Review of an antibody Fv against a phage gp6-like head-tail connector protein

The target is a phage gp6-like head-tail connector family protein; the sequence may be one domain of it: MKNTFKIIELIPQTIWTLVEVKNYMRIEGNYDDDLINTLIDAAIMAAENFIKLTIITRRIEFVCNIKNQQNFHLKYQPIKELVKITLTNSDGSAIELQSRQYHLDMDRSLLCLNKTLENCHLLAEYFAGYDRISIPASIRHGILMHIAEMYDRERQNATSLSTEVKNLYLAYRQLKI
The starting antibody Fv, with each chain numbered sequentially as shown: VH: QVQLQHSGGGLEQPGGSLRISCAASGFSIRNYSMSWVRQAPGKGLQWVSTISGDDGSTHYADSVRGRFTVSRDTSKNMVYLQMNSLRVEDTALYYCVKFGYTSHFWGQGTLVTVSS VL: DIQMTQSPATLSVSPGETVTLSCRASQSIVPGVAWYRHKAGQAPMILVSGASIRGSGAPARFSGSGYGTEFTLTITSLQSEDFAVYYCLQLDIFPLTFGQGTKVEVK

Predicted starting complex, target first:
Amino acid sequence: MKNTFKIIELIPQTIWTLVEVKNYMRIEGNYDDDLINTLIDAAIMAAENFIKLTIITRRIEFVCNIKNQQNFHLKYQPIKELVKITLTNSDGSAIELQSRQYHLDMDRSLLCLNKTLENCHLLAEYFAGYDRISIPASIRHGILMHIAEMYDRERQNATSLSTEVKNLYLAYRQLKI
Amino acid sequence: QVQLQHSGGGLEQPGGSLRISCAASGFSIRNYSMSWVRQAPGKGLQWVSTISGDDGSTHYADSVRGRFTVSRDTSKNMVYLQMNSLRVEDTALYYCVKFGYTSHFWGQGTLVTVSS
Amino acid sequence: DIQMTQSPATLSVSPGETVTLSCRASQSIVPGVAWYRHKAGQAPMILVSGASIRGSGAPARFSGSGYGTEFTLTITSLQSEDFAVYYCLQLDIFPLTFGQGTKVEVK
Repeated sequence: MKNTFKIIELIPQTIWTLVEVKNYMRIEGNYDDDLINTLIDAAIMAAENFIKLTIITRRIEFVCNIKNQQNFHLKYQPIKELVKITLTNSDGSAIELQSRQYHLDMDRSLLCLNKTLENCHLLAEYFAGYDRISIPASIRHGILMHIAEMYDRERQNATSLSTEVKNLYLAYRQLKI
Repeated sequence: QVQLQHSGGGLEQPGGSLRISCAASGFSIRNYSMSWVRQAPGKGLQWVSTISGDDGSTHYADSVRGRFTVSRDTSKNMVYLQMNSLRVEDTALYYCVKFGYTSHFWGQGTLVTVSS
Repeated sequence: DIQMTQSPATLSVSPGETVTLSCRASQSIVPGVAWYRHKAGQAPMILVSGASIRGSGAPARFSGSGYGTEFTLTITSLQSEDFAVYYCLQLDIFPLTFGQGTKVEVK
């Protein structure tokens, strides 16, 4: 069985603005603006890698060849919204499922169909990630702390997490599979 | 299917308190941020507060901070707005809102009137 | 705080016309802009999200565009239900802020 996940689009989301970061760190002037923007991106990526959650919202294409299946684990989490599900039969005919024919089990990260399907090709398109109004406060704060730590210590890599930052992330860390 | 059903509302005096509620169905509020938006008579839409779906963290417009409290009961799938120290300018139709990416859902609104 | 400024404040048009409404952010934001149609006595209806993605259930005559500080909603071939107030909303940075509204009315 082949499951393929493709990131179709990265939806830009502001976790921390340059101005907010400079105010937190009490930085005046613009000498380090490019560096700080790079550190913002690096801290977000490090948080995603450590926690195993999608922070910056992504539009995802999931493809699965179904032999006999009803539930499908969706890799990128948290799952925020299903856009559409298309089934293609072996004869090449395709239908789009109606919203009443499926649901998301968010706690289990499952796409659940109302019936078991056989011998078809499933394509699901969905959004995964957070935005400003949904991001957990501890994750958002950990990103800011990590930016500040990297800025103060130029030799440290963007992926190095302090114990304090790790502790903010632990409640959200994926232990799945 | 998603539905947001309001309850509460009514008439109160300045300085009084009122709680309004929003019952959600078709999704779990544990997984989504829920917001309150209001519209005063003859005015535009104004965001009031948001409670985050993951950790329950809360955010407030400056005009209501310290007076209003958003809360939820995830076992009952309910969102609440406790409004204390009410002012005449809090008079509005209050909407419970689920903001999404392509699907945004609004309740029908509940009227809160603050007058002497 | 980010101010969202809508223009025009009022627009008088005939059914069947094509109109473009504007919303300007006081500083650059990323695509957390939504557009709503709000008819009296009804809840607001999502038309466009993410600046350019047509909202679920929104009629095809609605489209949005924009980036940075400038965002637009285009309505082709106005219908009778489109005579209403339109709001933009930024969802990028707390506090969440609506524009003051654009009233579209029959000429």
Every structure and every binding effect described here was computed by a model, and none was measured in a laboratory.

The first candidate carried two heavy-chain swaps, Thr50Trp + Tyr101Trp. Together they were predicted to diminish binding by a large margin, so the starting antibody remained the working design. Heavy Thr50, in CDR-H2, had only grazed the target's Ile133. Heavy Tyr101, in CDR-H3, did far more: its side chain hydrogen-bonded to target Thr57 and lay against Thr57, Lys80 and Phe127, while its backbone hydrogen-bonded to target Glu81. The model could not place either tryptophan reliably, so there are no new contacts to read. Both swaps add bulk, which may be more than the interface can take, but the pair does not show which one did the harm.

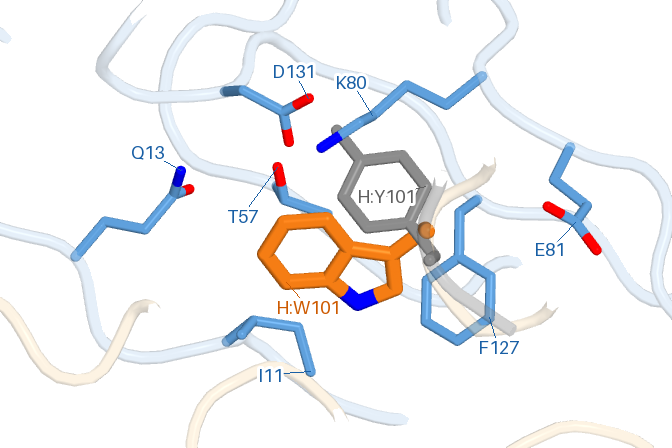
Heavy Tyr101Trp beside target residues Thr57, Lys80, Glu81 and Phe127, with the old side chain in gray, the new one in orange and the target's residues in blue. In every panel, a dashed line is a polar contact in that particular model; some don't hold up in repeat predictions, and the text doesn't count them.

The next candidate joined heavy Ser33Asp + light Leu96Lys. Computed binding went down sharply, and the working design stayed as it was. Both residues had met the same target loop residue, Ile133. Heavy Ser33, in CDR-H1, touched it and used its side chain to hydrogen-bond to its backbone; light Leu96, in CDR-L3, made a purely nonpolar contact. The modelled position of the variant was too uncertain to show what replaced these contacts. A plausible reason is that both swaps bring a charge up to a nonpolar isoleucine, though their separate shares are unknown.

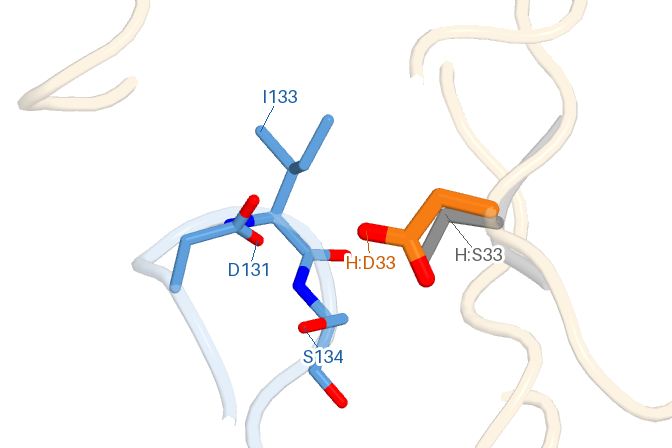
Heavy Ser33Asp, laid onto the earlier design's pose, near target residues Asp131, Ile133 and Ser134.

Heavy Tyr101Arg + light Phe94Tyr came next. This pair too was predicted to weaken binding greatly, and it was not carried forward. Heavy Tyr101 still had the contacts described above, with target Thr57, Lys80, Glu81 and Phe127. Light Phe94, in CDR-L3, rested on target Ile133. Neither new side chain could be located with confidence. Arginine would bring a positive charge close to the target's Lys80, which is also positive, and that may be part of the trouble; the tyrosine on the light chain cannot be ruled out as a contributor.

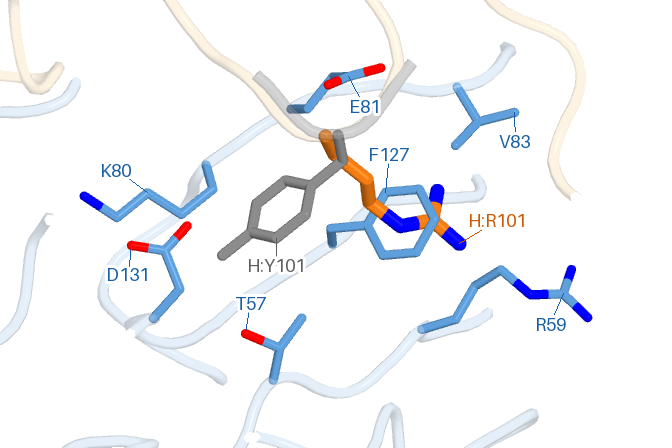
Heavy Tyr101Arg, laid onto the earlier design's pose, near target residues Lys80, Glu81 and Phe127.

The following candidate had a single swap, heavy Asp54Asn. Computed binding fell by a large margin, leaving the working design in place. In CDR-H2, the Asp54 side chain had hydrogen-bonded to target Tyr130 and sat against Tyr130 and Pro136, both in loops. The contacts of the asparagine could not be resolved. Asparagine is almost the same size as aspartate and is still polar, but it has no negative charge. The likely inference is that the charge matters here.

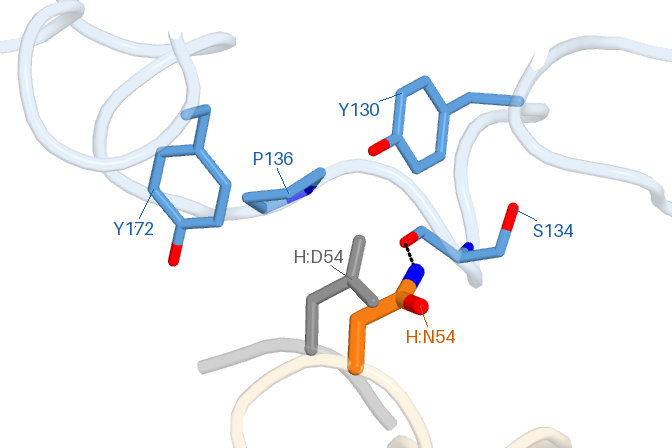
Heavy Asp54Asn near target residues Tyr130, Pro136 and Tyr172.

Heavy Asp54Gly tested the same position with the side chain removed altogether. It was likewise predicted to be far weaker than the working design, which did not change. The starting contacts were the same ones, to target Tyr130 and Pro136, and again the model gave no dependable view of the variant. Glycine has neither the charge nor any side chain to reach Tyr130, so this result agrees with the asparagine one: the model appears to need the aspartate itself.

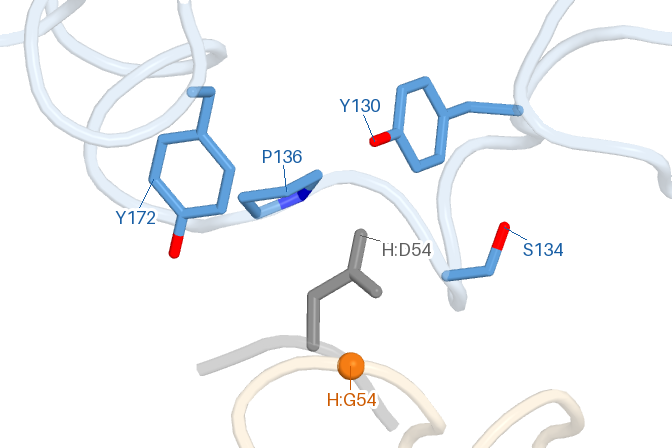
Heavy Asp54Gly near target residues Tyr130, Pro136 and Tyr172.

Next was heavy Asn31Gln, in CDR-H1. The swap was predicted to diminish binding strongly, and the working design kept its asparagine. Asn31 had lain against target Met106, a loop residue. Where the glutamine would sit was left unsettled by the model. The two side chains carry the same polar group, and glutamine is simply longer, so the extra length may be what this spot does not accommodate.

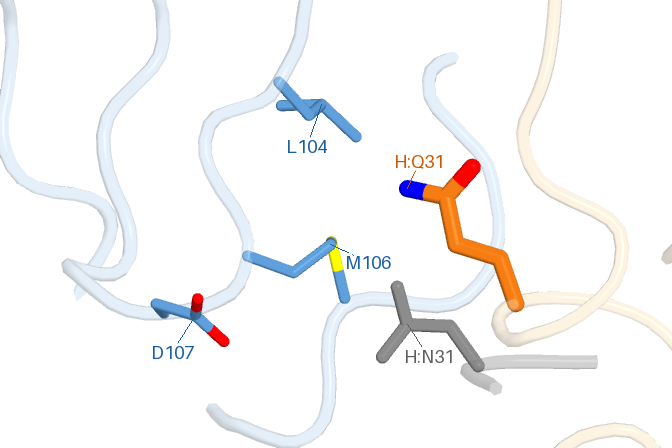
Heavy Asn31Gln near target residues Leu104, Met106 and Asp107.

Two CDR-H3 swaps followed in one candidate, heavy Phe99Ile + Tyr101Arg. Computed binding went down plainly, though not as drastically as in the candidates before it, and the pair was set aside. Heavy Phe99 had packed against target Ile133, while heavy Tyr101 held its place by Thr57, Lys80, Glu81 and Phe127. No reliable contacts were modelled for either replacement. The arginine again puts a positive charge near target Lys80, and the isoleucine removes an aromatic ring from Ile133; either change, or both, could account for the loss.

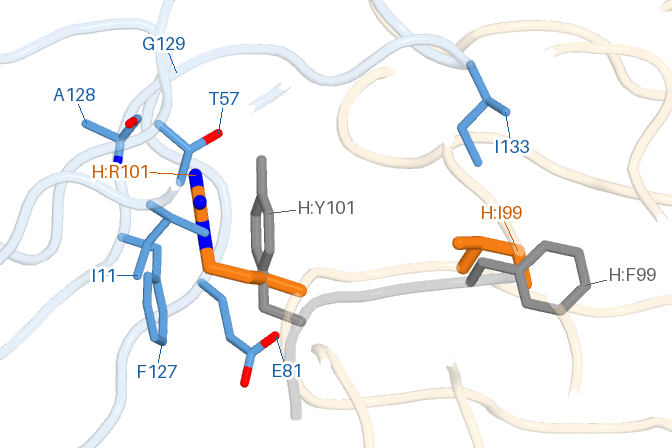
Heavy Phe99Ile + Tyr101Arg, laid onto the earlier design's pose, near target residues Thr57, Glu81, Phe127 and Ile133.

The next candidate combined heavy Gly100Phe + light Val30Ser. The pair was predicted to cost a great deal of binding, and the working design was kept. Heavy Gly100, in CDR-H3, had made only slight contact with target Glu81. Light Val30, in CDR-L1, lay against target Pro12 and Gln13, in a loop. The contacts after the change were too uncertain to describe. One swap puts a large ring where there was no side chain, and the other gives up nonpolar surface beside a proline. Either could hurt, and the result does not separate them.

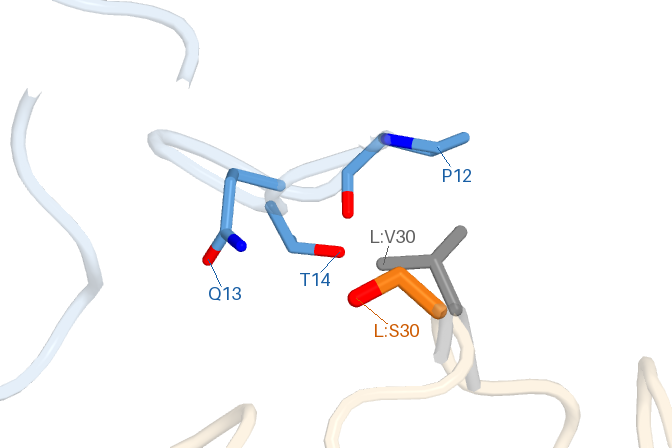
Light Val30Ser, laid onto the earlier design's pose, near target residues Pro12, Gln13 and Thr14.

Light Ile53Leu, in CDR-L2, was then tried alone. It was predicted to boost binding, a plain gain, and leucine at light position 53 became part of the working design. The contacts do not explain why. Neither the isoleucine nor the leucine held a steady contact with the target, and the two side chains are equal in size and equally nonpolar.

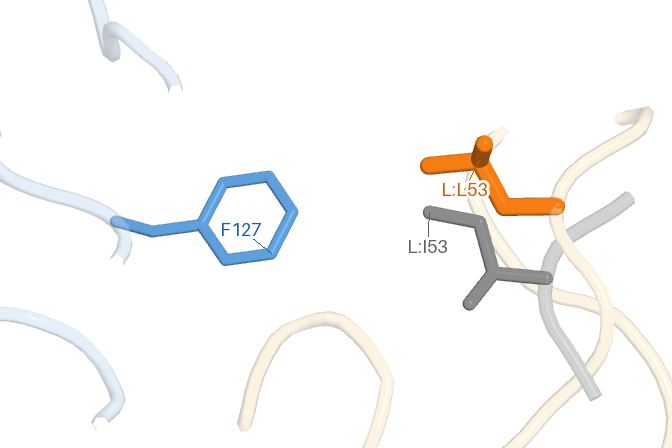
Light Ile53Leu, with target residue Phe127 drawn.

From that improved design, heavy Phe99Met was tried. Computed binding dropped by a large margin, so phenylalanine stayed. Phe99 had been resting on target Ile133, and the model could not say with any confidence where the methionine would go. Methionine is also large and nonpolar, so lost greasiness is a poor explanation. What it lacks is the flat aromatic ring, which may be what suits this contact.

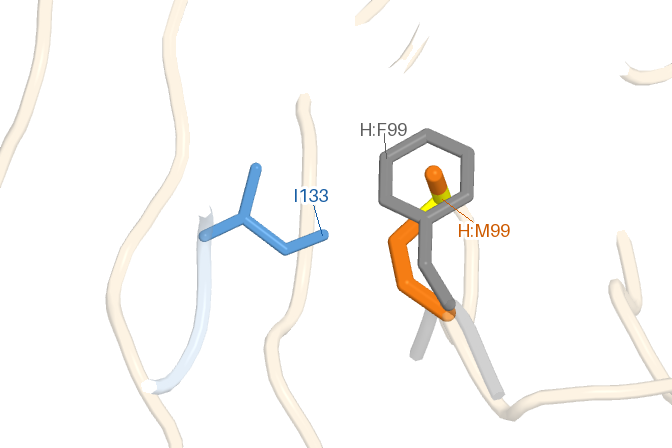
Heavy Phe99Met near target residue Ile133.

Heavy Tyr101Ser returned to the other key CDR-H3 position, this time as a lone swap. It was predicted to be much weaker, and the working design kept its tyrosine. In this version of the design, Tyr101 lay against target Lys80, Glu81 and Phe127 and kept its backbone hydrogen bond to Glu81, while the earlier contact with Thr57 was no longer seen. The serine's placement was not trustworthy. Serine is small and polar, so it probably offers too little nonpolar surface to Phe127.

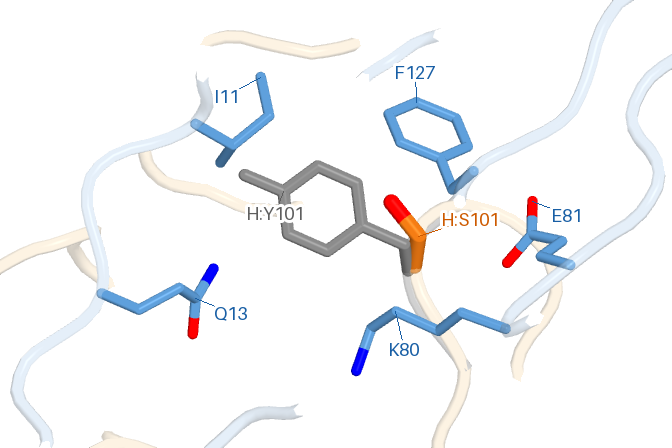
Heavy Tyr101Ser, laid onto the earlier design's pose, near target residues Lys80, Glu81 and Phe127.

The next swap was light Leu91Phe, in CDR-L3. Computed binding went down steeply and the leucine was retained. Leu91 had touched target Arg132 and Ile133 only lightly, so there was little contact to lose. No firm position emerged for the phenylalanine. Because both residues are nonpolar, the likelier problem is the bulk of a rigid ring.

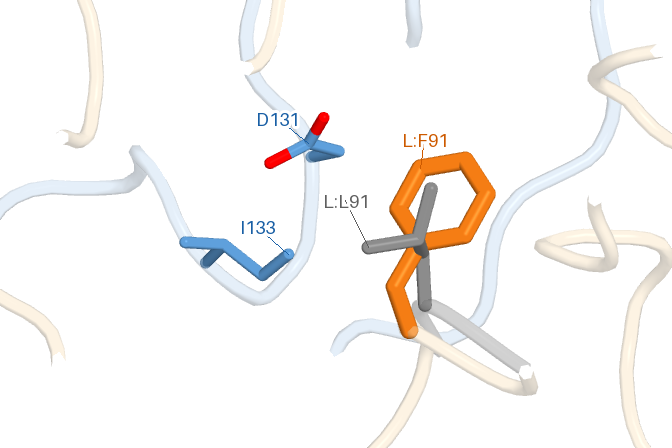
Light Leu91Phe near target residues Asp131 and Ile133.

Heavy Asp55Ile + Tyr101His came next, one swap in CDR-H2 and one in CDR-H3. The two together were predicted to reduce binding severely, and neither was kept. The Asp55 side chain had hydrogen-bonded to the backbone of target Ala137, at a helix, and had also touched Pro136. Tyr101 was still against Lys80, Glu81 and Phe127. The model left the new contacts unresolved. Isoleucine has no side-chain group that can hydrogen-bond, which may explain part of the loss, but the histidine was never tested apart from it.

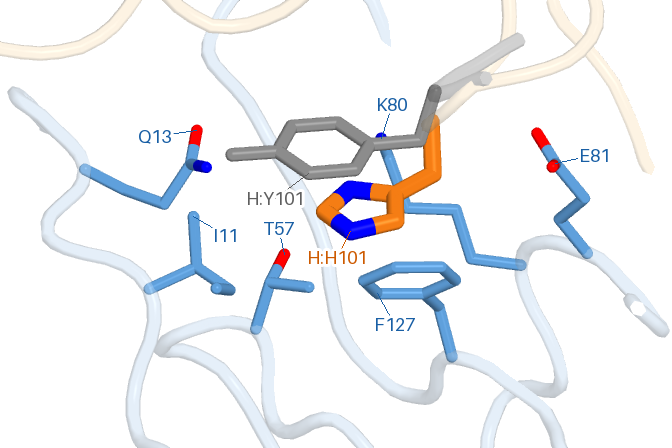
Heavy Tyr101His, laid onto the earlier design's pose, near target residues Thr57, Lys80, Glu81 and Phe127.

Heavy Tyr101Val then put a small nonpolar residue at the same CDR-H3 position. This swap was predicted to improve binding plainly, and valine joined the working design. It still lay against target Lys80 and Phe127, and its backbone still hydrogen-bonded to Glu81; only the side-chain contact with Glu81 was gone. Valine seems to suit the spot because it is nonpolar, as serine is not, and compact, without a large ring to fit in.

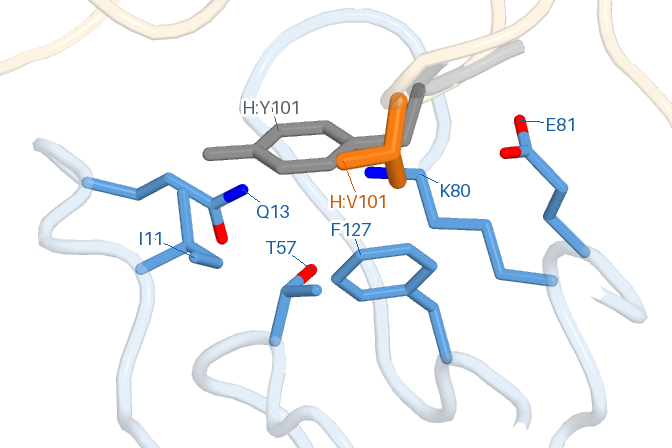
Heavy Tyr101Val near target residues Lys80, Glu81 and Phe127.

The next candidate paired heavy Thr102Ile + light Pro31Ala. Computed binding went up plainly, and both swaps were carried forward. Heavy Thr102, in CDR-H3, had hydrogen-bonded to target Glu81 through both backbone and side chain and had touched Phe127. Ile102 kept the backbone bond, lost the side-chain one, and reached Val83 as well as Phe127, while neighboring heavy Ser103 gained a hydrogen bond to Glu81. On the light chain, Pro31 had only packed against target Pro12; Ala31 kept that contact and added a backbone-to-backbone hydrogen bond. Light Leu53 now met target Ile11 and light Ile93 met Glu20, though light Asp92 lost its bond to the backbone of Thr14. More nonpolar contact on the strands is a reasonable explanation, but the gain belongs to the pair.

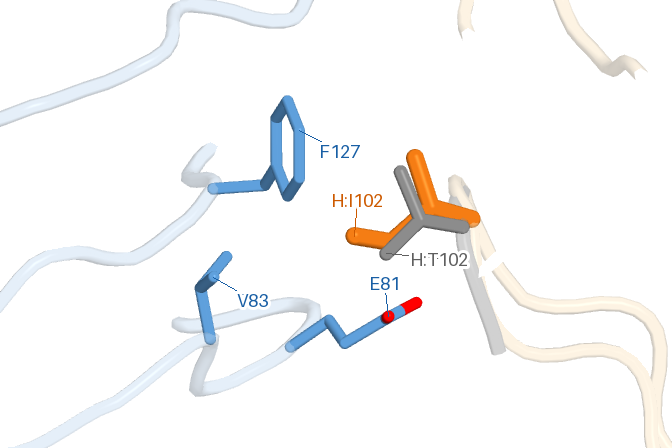
Heavy Thr102Ile near target residues Glu81, Val83 and Phe127.

Light Leu91Met revisited the CDR-L3 position where phenylalanine had been tried. Predicted binding was about the same, so the swap was not adopted. The methionine packed more fully against target Ile133 than the leucine had, and the backbone of heavy Gln1 gained a hydrogen bond to target Ser99. Those additions brought no computed benefit, and the contacts do not show why. Methionine is flexible and nonpolar, which may be why it was tolerated where the rigid ring was not.

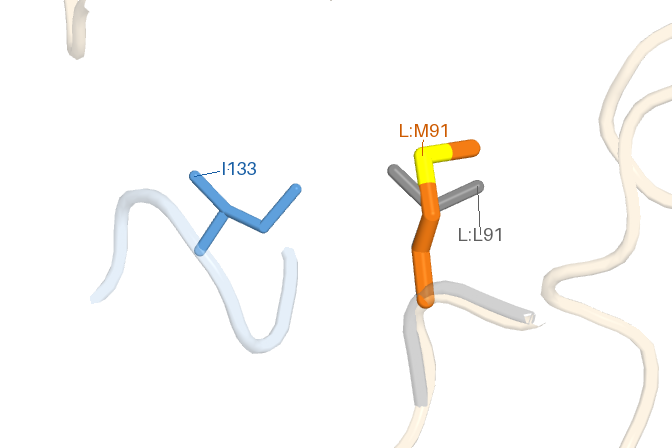
Light Leu91Met near target residue Ile133.

Heavy Phe99Ser was also tried on the working design. It was predicted to weaken binding plainly, and phenylalanine remained. Here the model did show the change: where Phe99 had packed against target Ile133, the serine scarcely reached it. A new contact between light Val30 and target Gln13 did not make up the difference. A small polar side chain probably cannot cover Ile133 as an aromatic ring does.

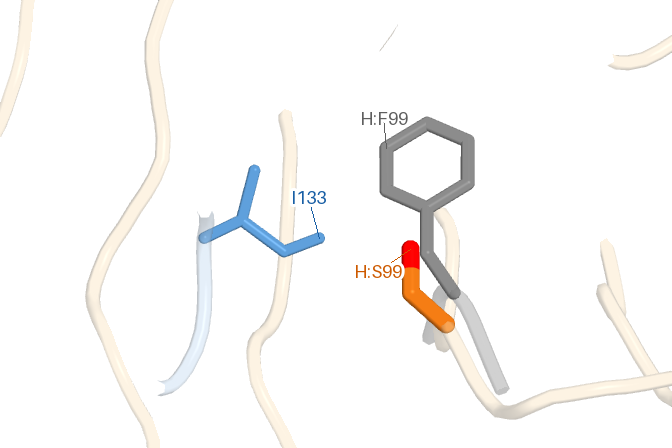
Heavy Phe99Ser near target residue Ile133.

The best design overall therefore carries heavy Tyr101Val + Thr102Ile and light Pro31Ala + Ile53Leu, and its computed binding is far stronger than that of the starting antibody: VH: QVQLQHSGGGLEQPGGSLRISCAASGFSIRNYSMSWVRQAPGKGLQWVSTISGDDGSTHYADSVRGRFTVSRDTSKNMVYLQMNSLRVEDTALYYCVKFGVISHFWGQGTLVTVSS VL: DIQMTQSPATLSVSPGETVTLSCRASQSIVAGVAWYRHKAGQAPMILVSGASLRGSGAPARFSGSGYGTEFTLTITSLQSEDFAVYYCLQLDIFPLTFGQGTKVEVK

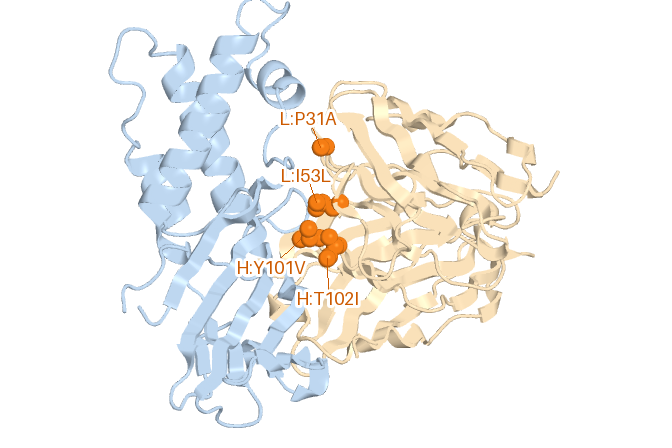
The whole final complex, with the target in pale blue, the antibody in pale orange, and the side chains that differ from the start shown as orange spheres.

For this target, the predictions favor a CDR-H3 that lays compact nonpolar side chains along the strands around Lys80, Val83 and Phe127 while its backbone hydrogen-bonds to Glu81. Valine is the best choice seen at heavy 101. Serine failed there alone; tryptophan, arginine and histidine failed only alongside other swaps, so the case against them is weaker. Isoleucine at heavy 102 looks favorable, but it was tested only together with light Pro31Ala.

Target Ile133 is the second anchor. It favors phenylalanine at heavy 99, since methionine and serine each lowered predicted binding, and isoleucine did so in a pair. Light Phe94 and Leu96 also rest there, and swaps that added polarity or charge to them appeared only in losing pairs. Light 91 accepts leucine or methionine but not phenylalanine.

In CDR-H2, keep the aspartate at heavy 54, which in the final model bonds to target Tyr172 rather than Tyr130; both the neutral and the glycine replacements were costly. Aspartate at heavy 55 also looks worth keeping, though it was changed only in a pair. In CDR-H1, asparagine suits heavy 31 better than the longer glutamine, and heavy Arg30, never varied, forms a salt bridge with target Asp107. On the light chain, small or nonpolar residues at 30 and 31 fit beside Pro12, with serine at 30 doubtful, and leucine at 53 is favored and meets Ile11 in the final model. What to avoid, on this evidence, is bulk or charge pushed into the nonpolar contacts, and the loss of the CDR-H2 aspartates.